Reading the interface between a nanobody and ribonuclease VapC

The target is the bacterial ribonuclease VapC, and the binder is a 120-residue nanobody. All structures and effects on binding here are computed, and none has been tested by experiment.

Target sequence: MRFLLDTNACVDYLTGRYPKAVKRIQESSPEDLCLSSVVVAELRYGADHSARRRTNHARIDALLAEIECLDFDLRAAAAYGRVRAQLEAAGRPIGPNDMLIAAHALSRRLSVVTDNVAEFGRVRGLKVRNWRQ

Starting design: QVQLQESGGGLVQAGGSLRLSCAASGRTSGIMSMAWFRQTPGKEREFVAAIGLLKGTTLYADSVKGRLTISRGNAKNTVSLQMNVLKPDDTAVYYCAASRTLTKDDYDYWGQGTQVTVSS

Co-folded model of the target and the binder:
């Protein structure tokens, strides 16, 4: 397990909108990919807020059948405290859910796959990949 | 947008085996699964099996479990249906389908079908 997909990376795959990102996901061994339960929460919110609620939930179910979801556990919680303290001391906040996702990836020594390299790059020690490029 | 091409159908004796293949082409980047359905004249199209294109998670109809096996092919966006111990009741047109979900129904794209005939 090497790569944790952020919410936008999951959307890229589900919609097919960024062919390079889709190809990189498809070329990965399935055992190397994972989701955070925080990412899944954001996806479920997106589906519940959408005009196509039932369809979008079914697409998320398909994704979860194919990619392992990691629960945000006590290790992730410990990493979150360090990440938040670091970002606040530096005066460089990132989104609240992005802090949870970054902490989760750090706690599991995973690279985050995201198009938001500028924000995730603020997290010390976090490996970040942009598969849209 | 998405074209599906089946192959491998034909005539086979009862107890025999057959392998169907399907390739998806065109704008495939949003496709999550591929599936097989079958239809005999005068009946509704029946789900056979589906497979997720990333990990290969499978779904089977109860009526075919253990005899028919869906798998991903060697080429991208290809699937196969291995059909063993064939019975006359398996005679049907077999259709490949593709979807943005992984379910037993609600498929967006369909092939033209390939005939499988099992003689007694």
């Amino acid at each position: 397990m090497r790569f944790l997909l952020d919410t936008n990376a999951c959307v890229d795959y589900l919609t097919g909108r960024y062919p390079k990102a889709v190809k990189r996901i498809q070329e990965s061994s399935p055992e190397d990919l994972c989701l955070s339960s925080v990412v899944v929460a954001e996806l479920r919110y997106g589906a519940d807020h959408s005009a196509r609620r039932r369809t979008n939930h079914a697409r998320i179910d398909a994704l979860l059948a194919e990619i392992e979801c990691l629960d945000f556990d006590l290790r992730a919680a410990a990493a979150y405290g360090r990440v938040r303290a670091q970002l606040e001391a530096a005066g460089r906040p990132i989104g609240p859910n992005d802090m949870l996702i970054a902490a989760h990836a750090l706690s599991r020594r995973l690279s985050v796959v995201t198009d938001n390299v500028a924000e995730f790059g603020r997290v010390r020690g976090l490996k970040v990949r942009n598969w849209r490029q | 947008q998405v074209q599906l091409q089946e192959s491998g159908g034909g005539l086979v004796q009862a107890g025999g085996s057959l392998r169907l293949s399907c390739a998806a082409s065109g704008r495939t980047s949003g496709i999550m699964s591929m599936a097989w359905f079958r239809q005999t004249p005068g009946k509704e199209r029946e789900f056979v099996a589906a497979i997720g294109l990333l990990k290969g998670t499978t779904l089977y109809a109860d009526s075919v479990k253990g005899r028919l096996t869906i798998s991903r092919g060697n080429a991208k966006n290809t699937v196969s249906l291995q059909m063993n111990v064939l019975k006359p009741d398996d005679t049907a047109v077999y259709y490949c389908a593709a979807s943005r979900t992984l379910t037993k129904d609600d498929y967006d794209y369909w092939g033209q079908g390939t005939q499988v005939t099992v003689s007694s």

Numbering runs sequentially along each chain, with no antibody scheme. The starting design meets a mostly helical surface with all three binding loops. In CDR1, S29 reaches target G16 and V22, while M32 lies against target Y13, L14, A62 and L63. In CDR2, the backbone from L53 through T57 hydrogen-bonds to target E66, L54 rests against target I25, E66 and I67, and K55 against target P30 and E66. In CDR3, T101 and L102 cover target A58, R59 and A62, and R100 sits near the like-charged target R59. Each variant makes one substitution in the baseline, the best design so far.

Variant 1. With S29G, the binder is predicted to bind more strongly than the starting design. The CDR1 serine hydrogen-bonds to the backbone of target G16 and contacts target V22, whereas glycine only grazes target T15 and G16. Binder L54, however, gains contact with target Y13 and Q26. A more flexible CDR1 may let the neighboring loop settle closer. S29G becomes the baseline.

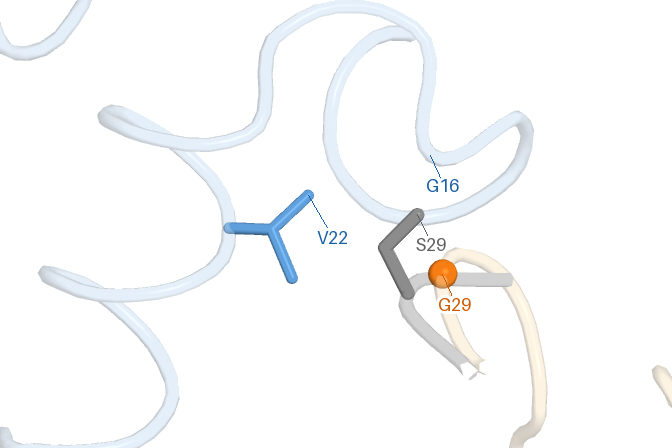
S29G beside target G16 and V22, with the old side chain in gray, the new one in orange and target residues in blue. Throughout, dashed lines are the polar contacts of just the one model drawn; the description keeps to bonds found in a majority of the models.

Variant 2. For K55F, the predicted outcome is a large loss of affinity. This CDR2 lysine lies against target E66 and hydrogen-bonds to it through the backbone. With phenylalanine, the binder cannot be placed reliably. A flexible, positive side chain plausibly suits an acidic neighbor better than a rigid ring does.

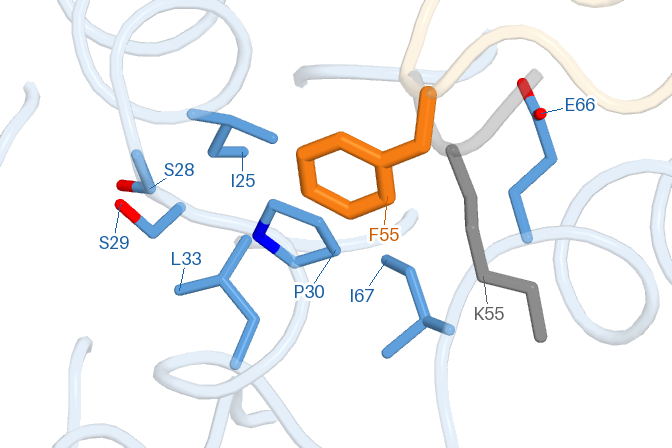
K55F with target residues including P30, E66 and I67.

Variant 3. G56R leaves predicted affinity greatly diminished. The glycine contributes a backbone hydrogen bond to target E66, and the arginine variant has no dependable binding geometry. Although the charge complements glutamate, this CDR2 turn may need a backbone shape that glycine adopts most easily.

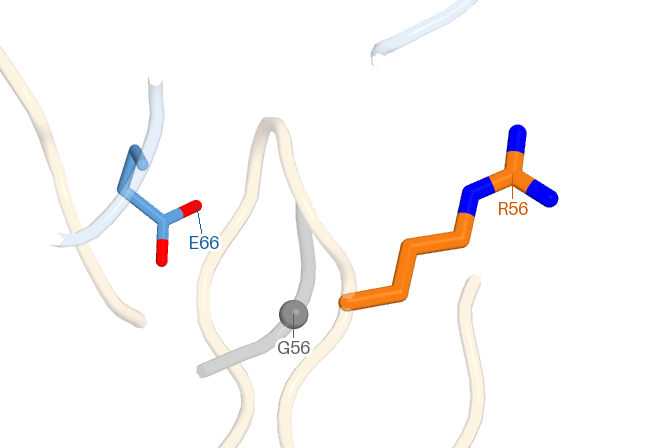
G56R near target E66.

Variant 4. T101V makes the modeled hold on the target much looser. In CDR3, threonine and valine both rest against target A58 and R59, so the contacts do not explain the drop. Valine is similar in shape but lacks the hydroxyl, which hints that polarity matters here.

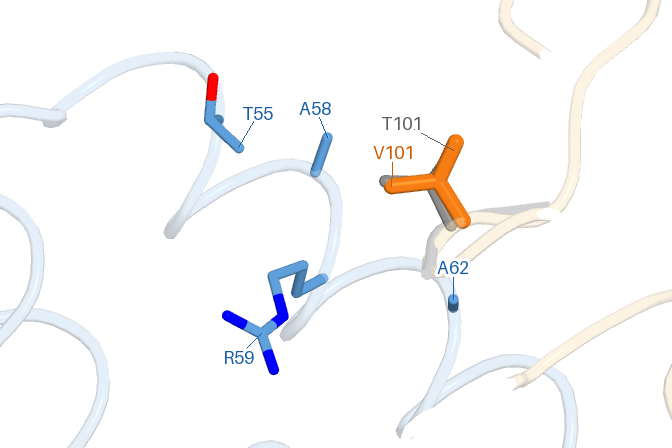
T101V beside target T55, A58, R59 and A62.

Variant 5. T101D comes out far worse than the baseline in predicted binding. Threonine's fit against target A58 and R59 gives way to an uncertain placement of the binder. Aspartate might in principle pair with the arginine, but polarity alone is evidently insufficient.

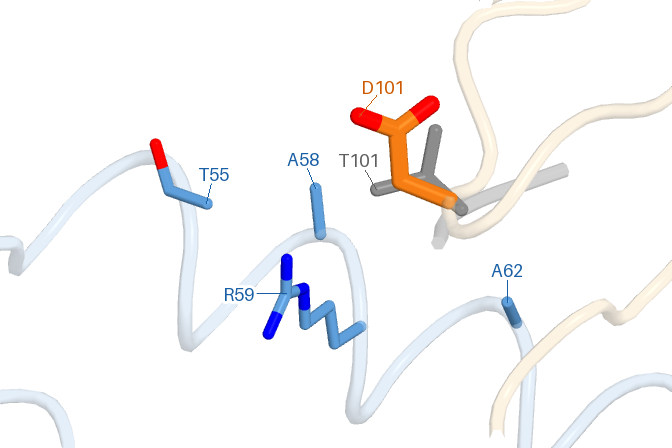
T101D beside target T55, A58, R59 and A62.

Variant 6. L53H in CDR2 strongly disfavors binding in the model. Both residues make the backbone hydrogen bond to target E66, leaving the loss unexplained by contacts. Leucine may help shape the loop in a way that a polar ring cannot.

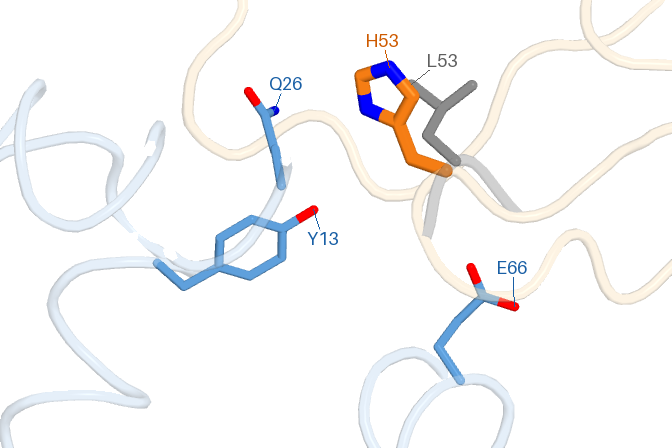
L53H with target Y13, Q26 and E66.

Variant 7. With L53M, the binder is predicted to bind more weakly than the baseline. The backbone bond to target E66 again survives and offers no explanation. Methionine costs less than histidine, consistent with a preference for hydrophobic character and particularly for leucine's branched shape.

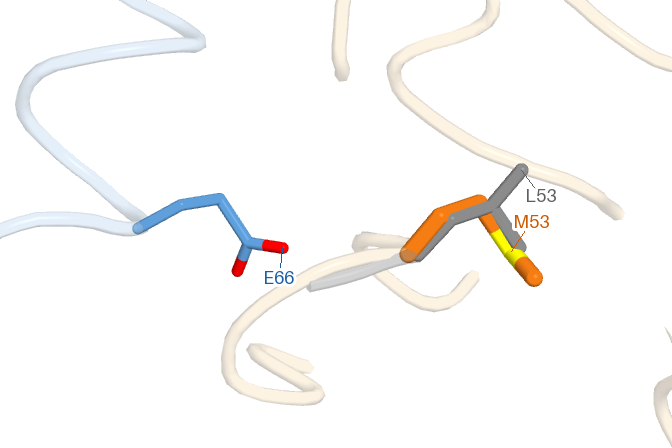
L53M near target E66.

Variant 8. For G56Q, the prediction is a large loss of affinity. Glycine's backbone bond to target E66 can no longer be assessed, because the complex is too uncertain. Neutral glutamine fares as poorly as arginine, suggesting that the difficulty is having a side chain here, whatever its charge.

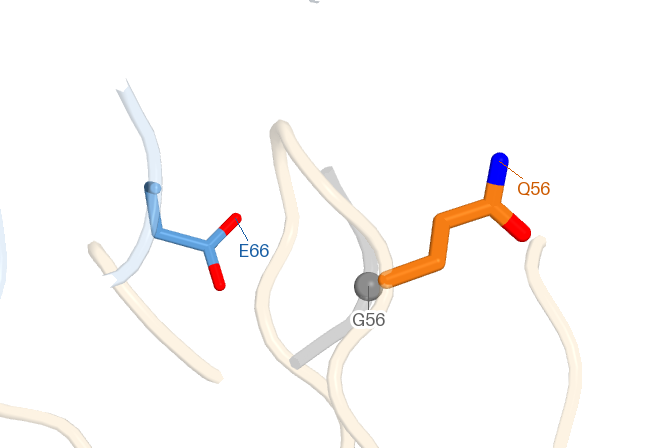
G56Q near target E66.

Variant 9. T101G sharply reduces predicted affinity. The contacts with target A58 and R59 disappear, and glycine only brushes target A62. Taken with valine and aspartate, this suggests that the site needs threonine's combination of a compact, branched shape and an uncharged hydroxyl.

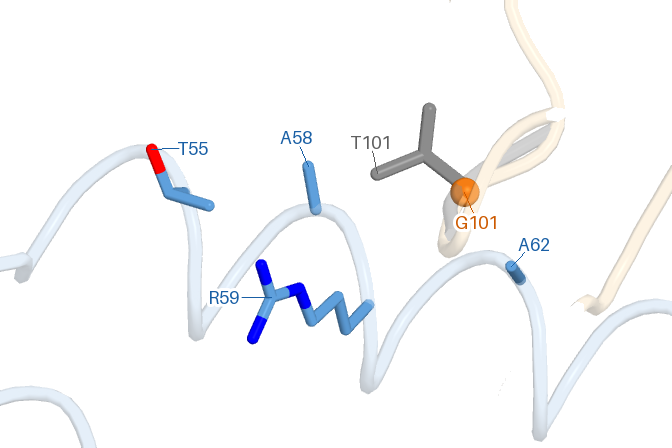
T101G beside target T55, A58, R59 and A62.

Variant 10. G30K gives a much looser modeled grip. This CDR1 glycine skims target Y13 through G16, while lysine skims only target T15 and G16. Binder L54 also loses the contacts with target Y13 and Q26 that came with S29G. The long side chain may keep the loops from seating closely.

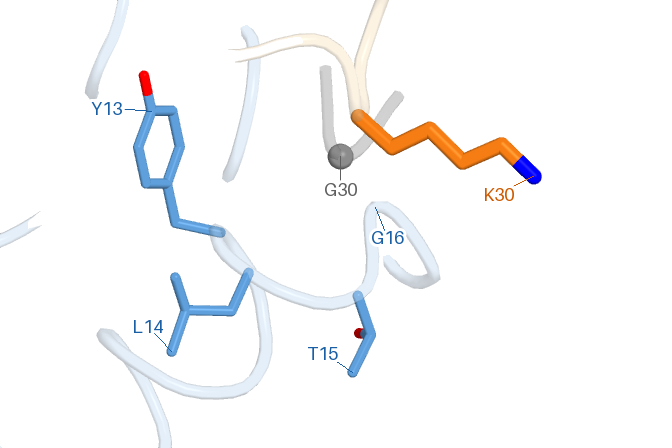
G30K alongside target Y13, L14, T15 and G16.

Variant 11. T57H is predicted to bind far worse than the baseline. This CDR2 threonine hydrogen-bonds to the backbone of target A65 and engages target E66 through both backbone and side chain. Histidine yields no trustworthy arrangement. It can form hydrogen bonds, but its ring probably cannot reproduce the short reach of the hydroxyl.

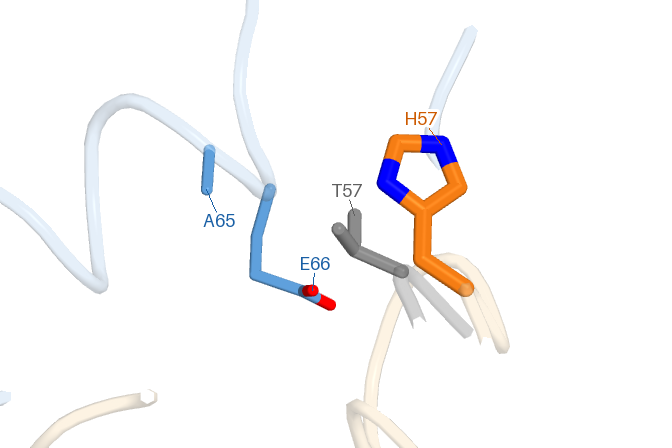
T57H beside target A65 and E66.

Variant 12. G52Y, at the start of CDR2, weighs heavily against predicted binding. Glycine makes only glancing contact with target E66, and with tyrosine the model finds no convincing placement. So slight a contact need not mean spare room, since a large ring could crowd the loop around the glutamate.

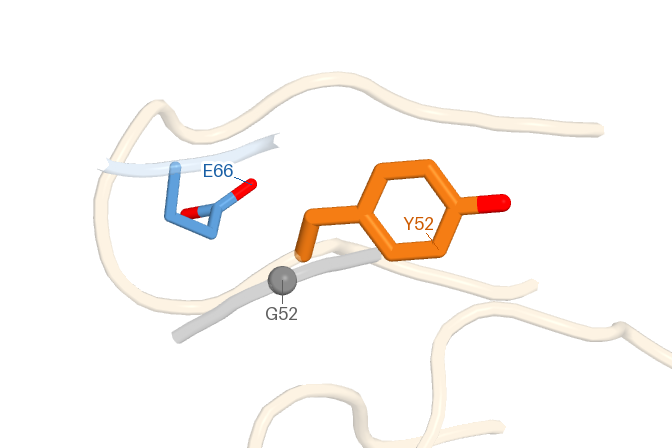
G52Y near target E66.

Variant 13. With I31L, the binder is predicted to bind about as strongly as the baseline. Either CDR1 residue makes only marginal contact with target Y13, so exchanging these similar side chains probably changes little. The baseline keeps isoleucine.

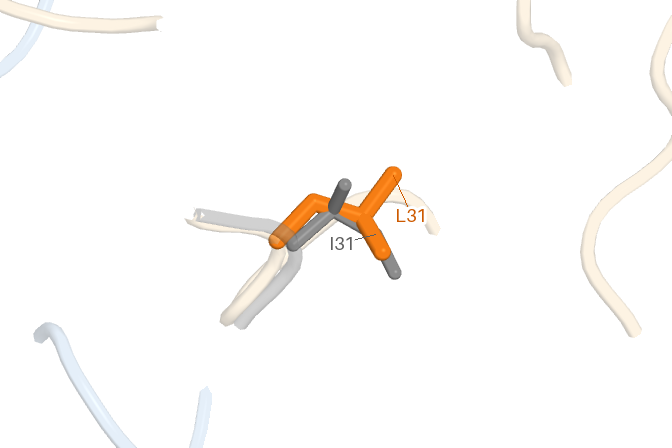
I31L, with no target residue close enough to be drawn.

Variant 14. For M32V, the expected outcome is a large loss of affinity. The CDR1 methionine spans target Y13, L14, A62 and L63, whereas valine reaches only target A62. Binder K76, in the framework, gains contact with target Q26, but this does not compensate. The hydrophobic patch appears to need methionine's length.

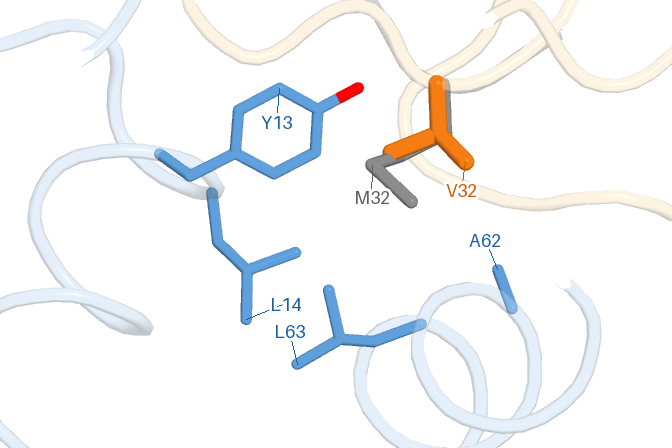
M32V with target Y13, L14, A62 and L63.

Variant 15. T57F leaves computed affinity far below the baseline. Threonine's hydrogen bonds with target A65 and E66 give way to an unresolved binding mode. Phenylalanine has no polar group to offer, and the matching histidine result suggests that bulky rings do not fit here.

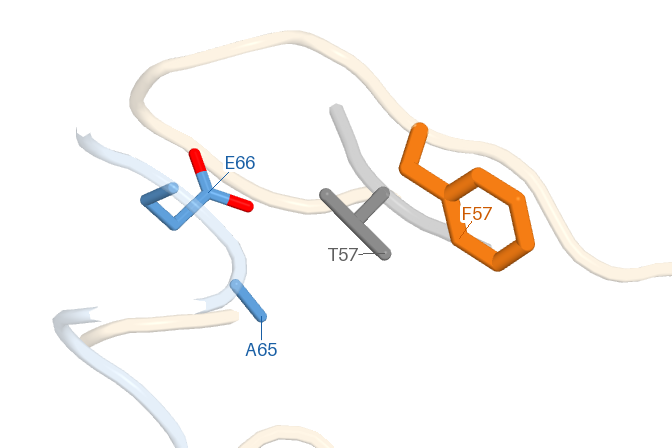
T57F beside target A65 and E66.

Variant 16. L54F tightens the predicted hold on the target. Like leucine, the CDR2 phenylalanine contacts target Y13, I25, E66 and I67 and keeps the backbone bond to target E66. It gives up target Q26 and reaches target L33, apparently filling a hydrophobic recess more fully. CDR1 gains hydrogen bonds as well, from T28 to target Q26 and from the G30 and I31 backbone to target Y13, although binder L102 leaves target A62. S29G/L54F becomes the baseline.

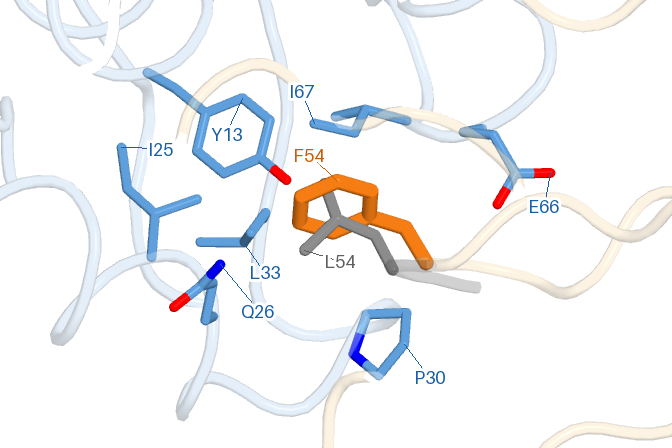
L54F among target residues including Y13, I25, L33, E66 and I67.

Variant 17. G52L comes out far worse than the baseline in predicted binding. Where glycine only brushes target E66, leucine presses against target A62 and E66, and the binder shifts. Binder I31 and F54 now meet target Q26 and binder M32 meets target V22, but the CDR1 hydrogen bonds gained with L54F are lost. As with tyrosine, added bulk seems to obstruct the close fit.

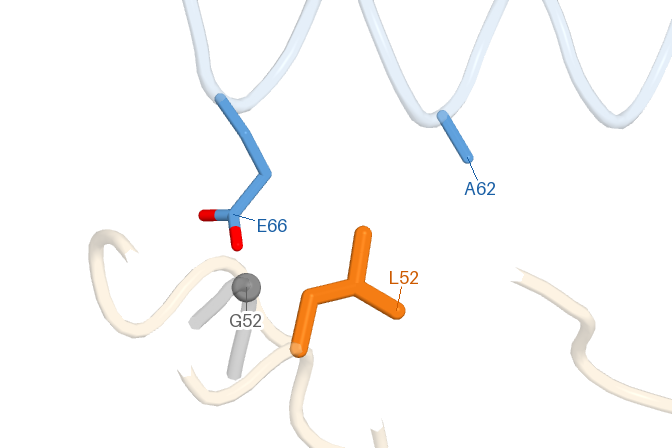
G52L beside target A62 and E66.

The best design overall is S29G/L54F, which has a confidently modeled interface and is predicted to bind far more strongly than the starting design.

Final design: QVQLQESGGGLVQAGGSLRLSCAASGRTGGIMSMAWFRQTPGKEREFVAAIGLFKGTTLYADSVKGRLTISRGNAKNTVSLQMNVLKPDDTAVYYCAASRTLTKDDYDYWGQGTQVTVSS

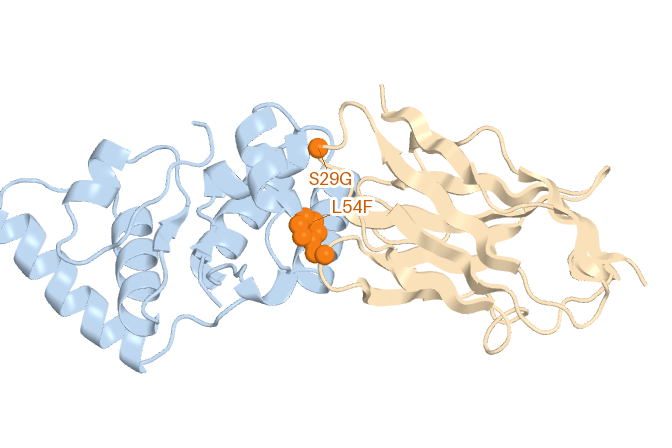
The final complex, with the target in pale blue, the binder in pale orange and the side chains that differ from the start as orange spheres.

The predictions favor a binder whose CDR2 backbone, from L53 through T57, closely surrounds target E66. That arrangement does best with glycine at 52 and 56, leucine at 53, lysine at 55 and the small hydroxyl-bearing threonine at 57. Hydrophobic bulk is favored where the target can receive it: phenylalanine at binder position 54 against target Y13, I25, L33 and I67, and a long methionine at 32 against target Y13, A62 and L63. CDR1 does best with glycine at 29 and 30, while 31 accepts isoleucine or leucine. In CDR3, threonine at 101 suits target A58 and R59 better than any replacement tried. The changes to avoid are side chains at binder 30, 52 or 56, rings at 53, 55 or 57, and a shorter residue at 32.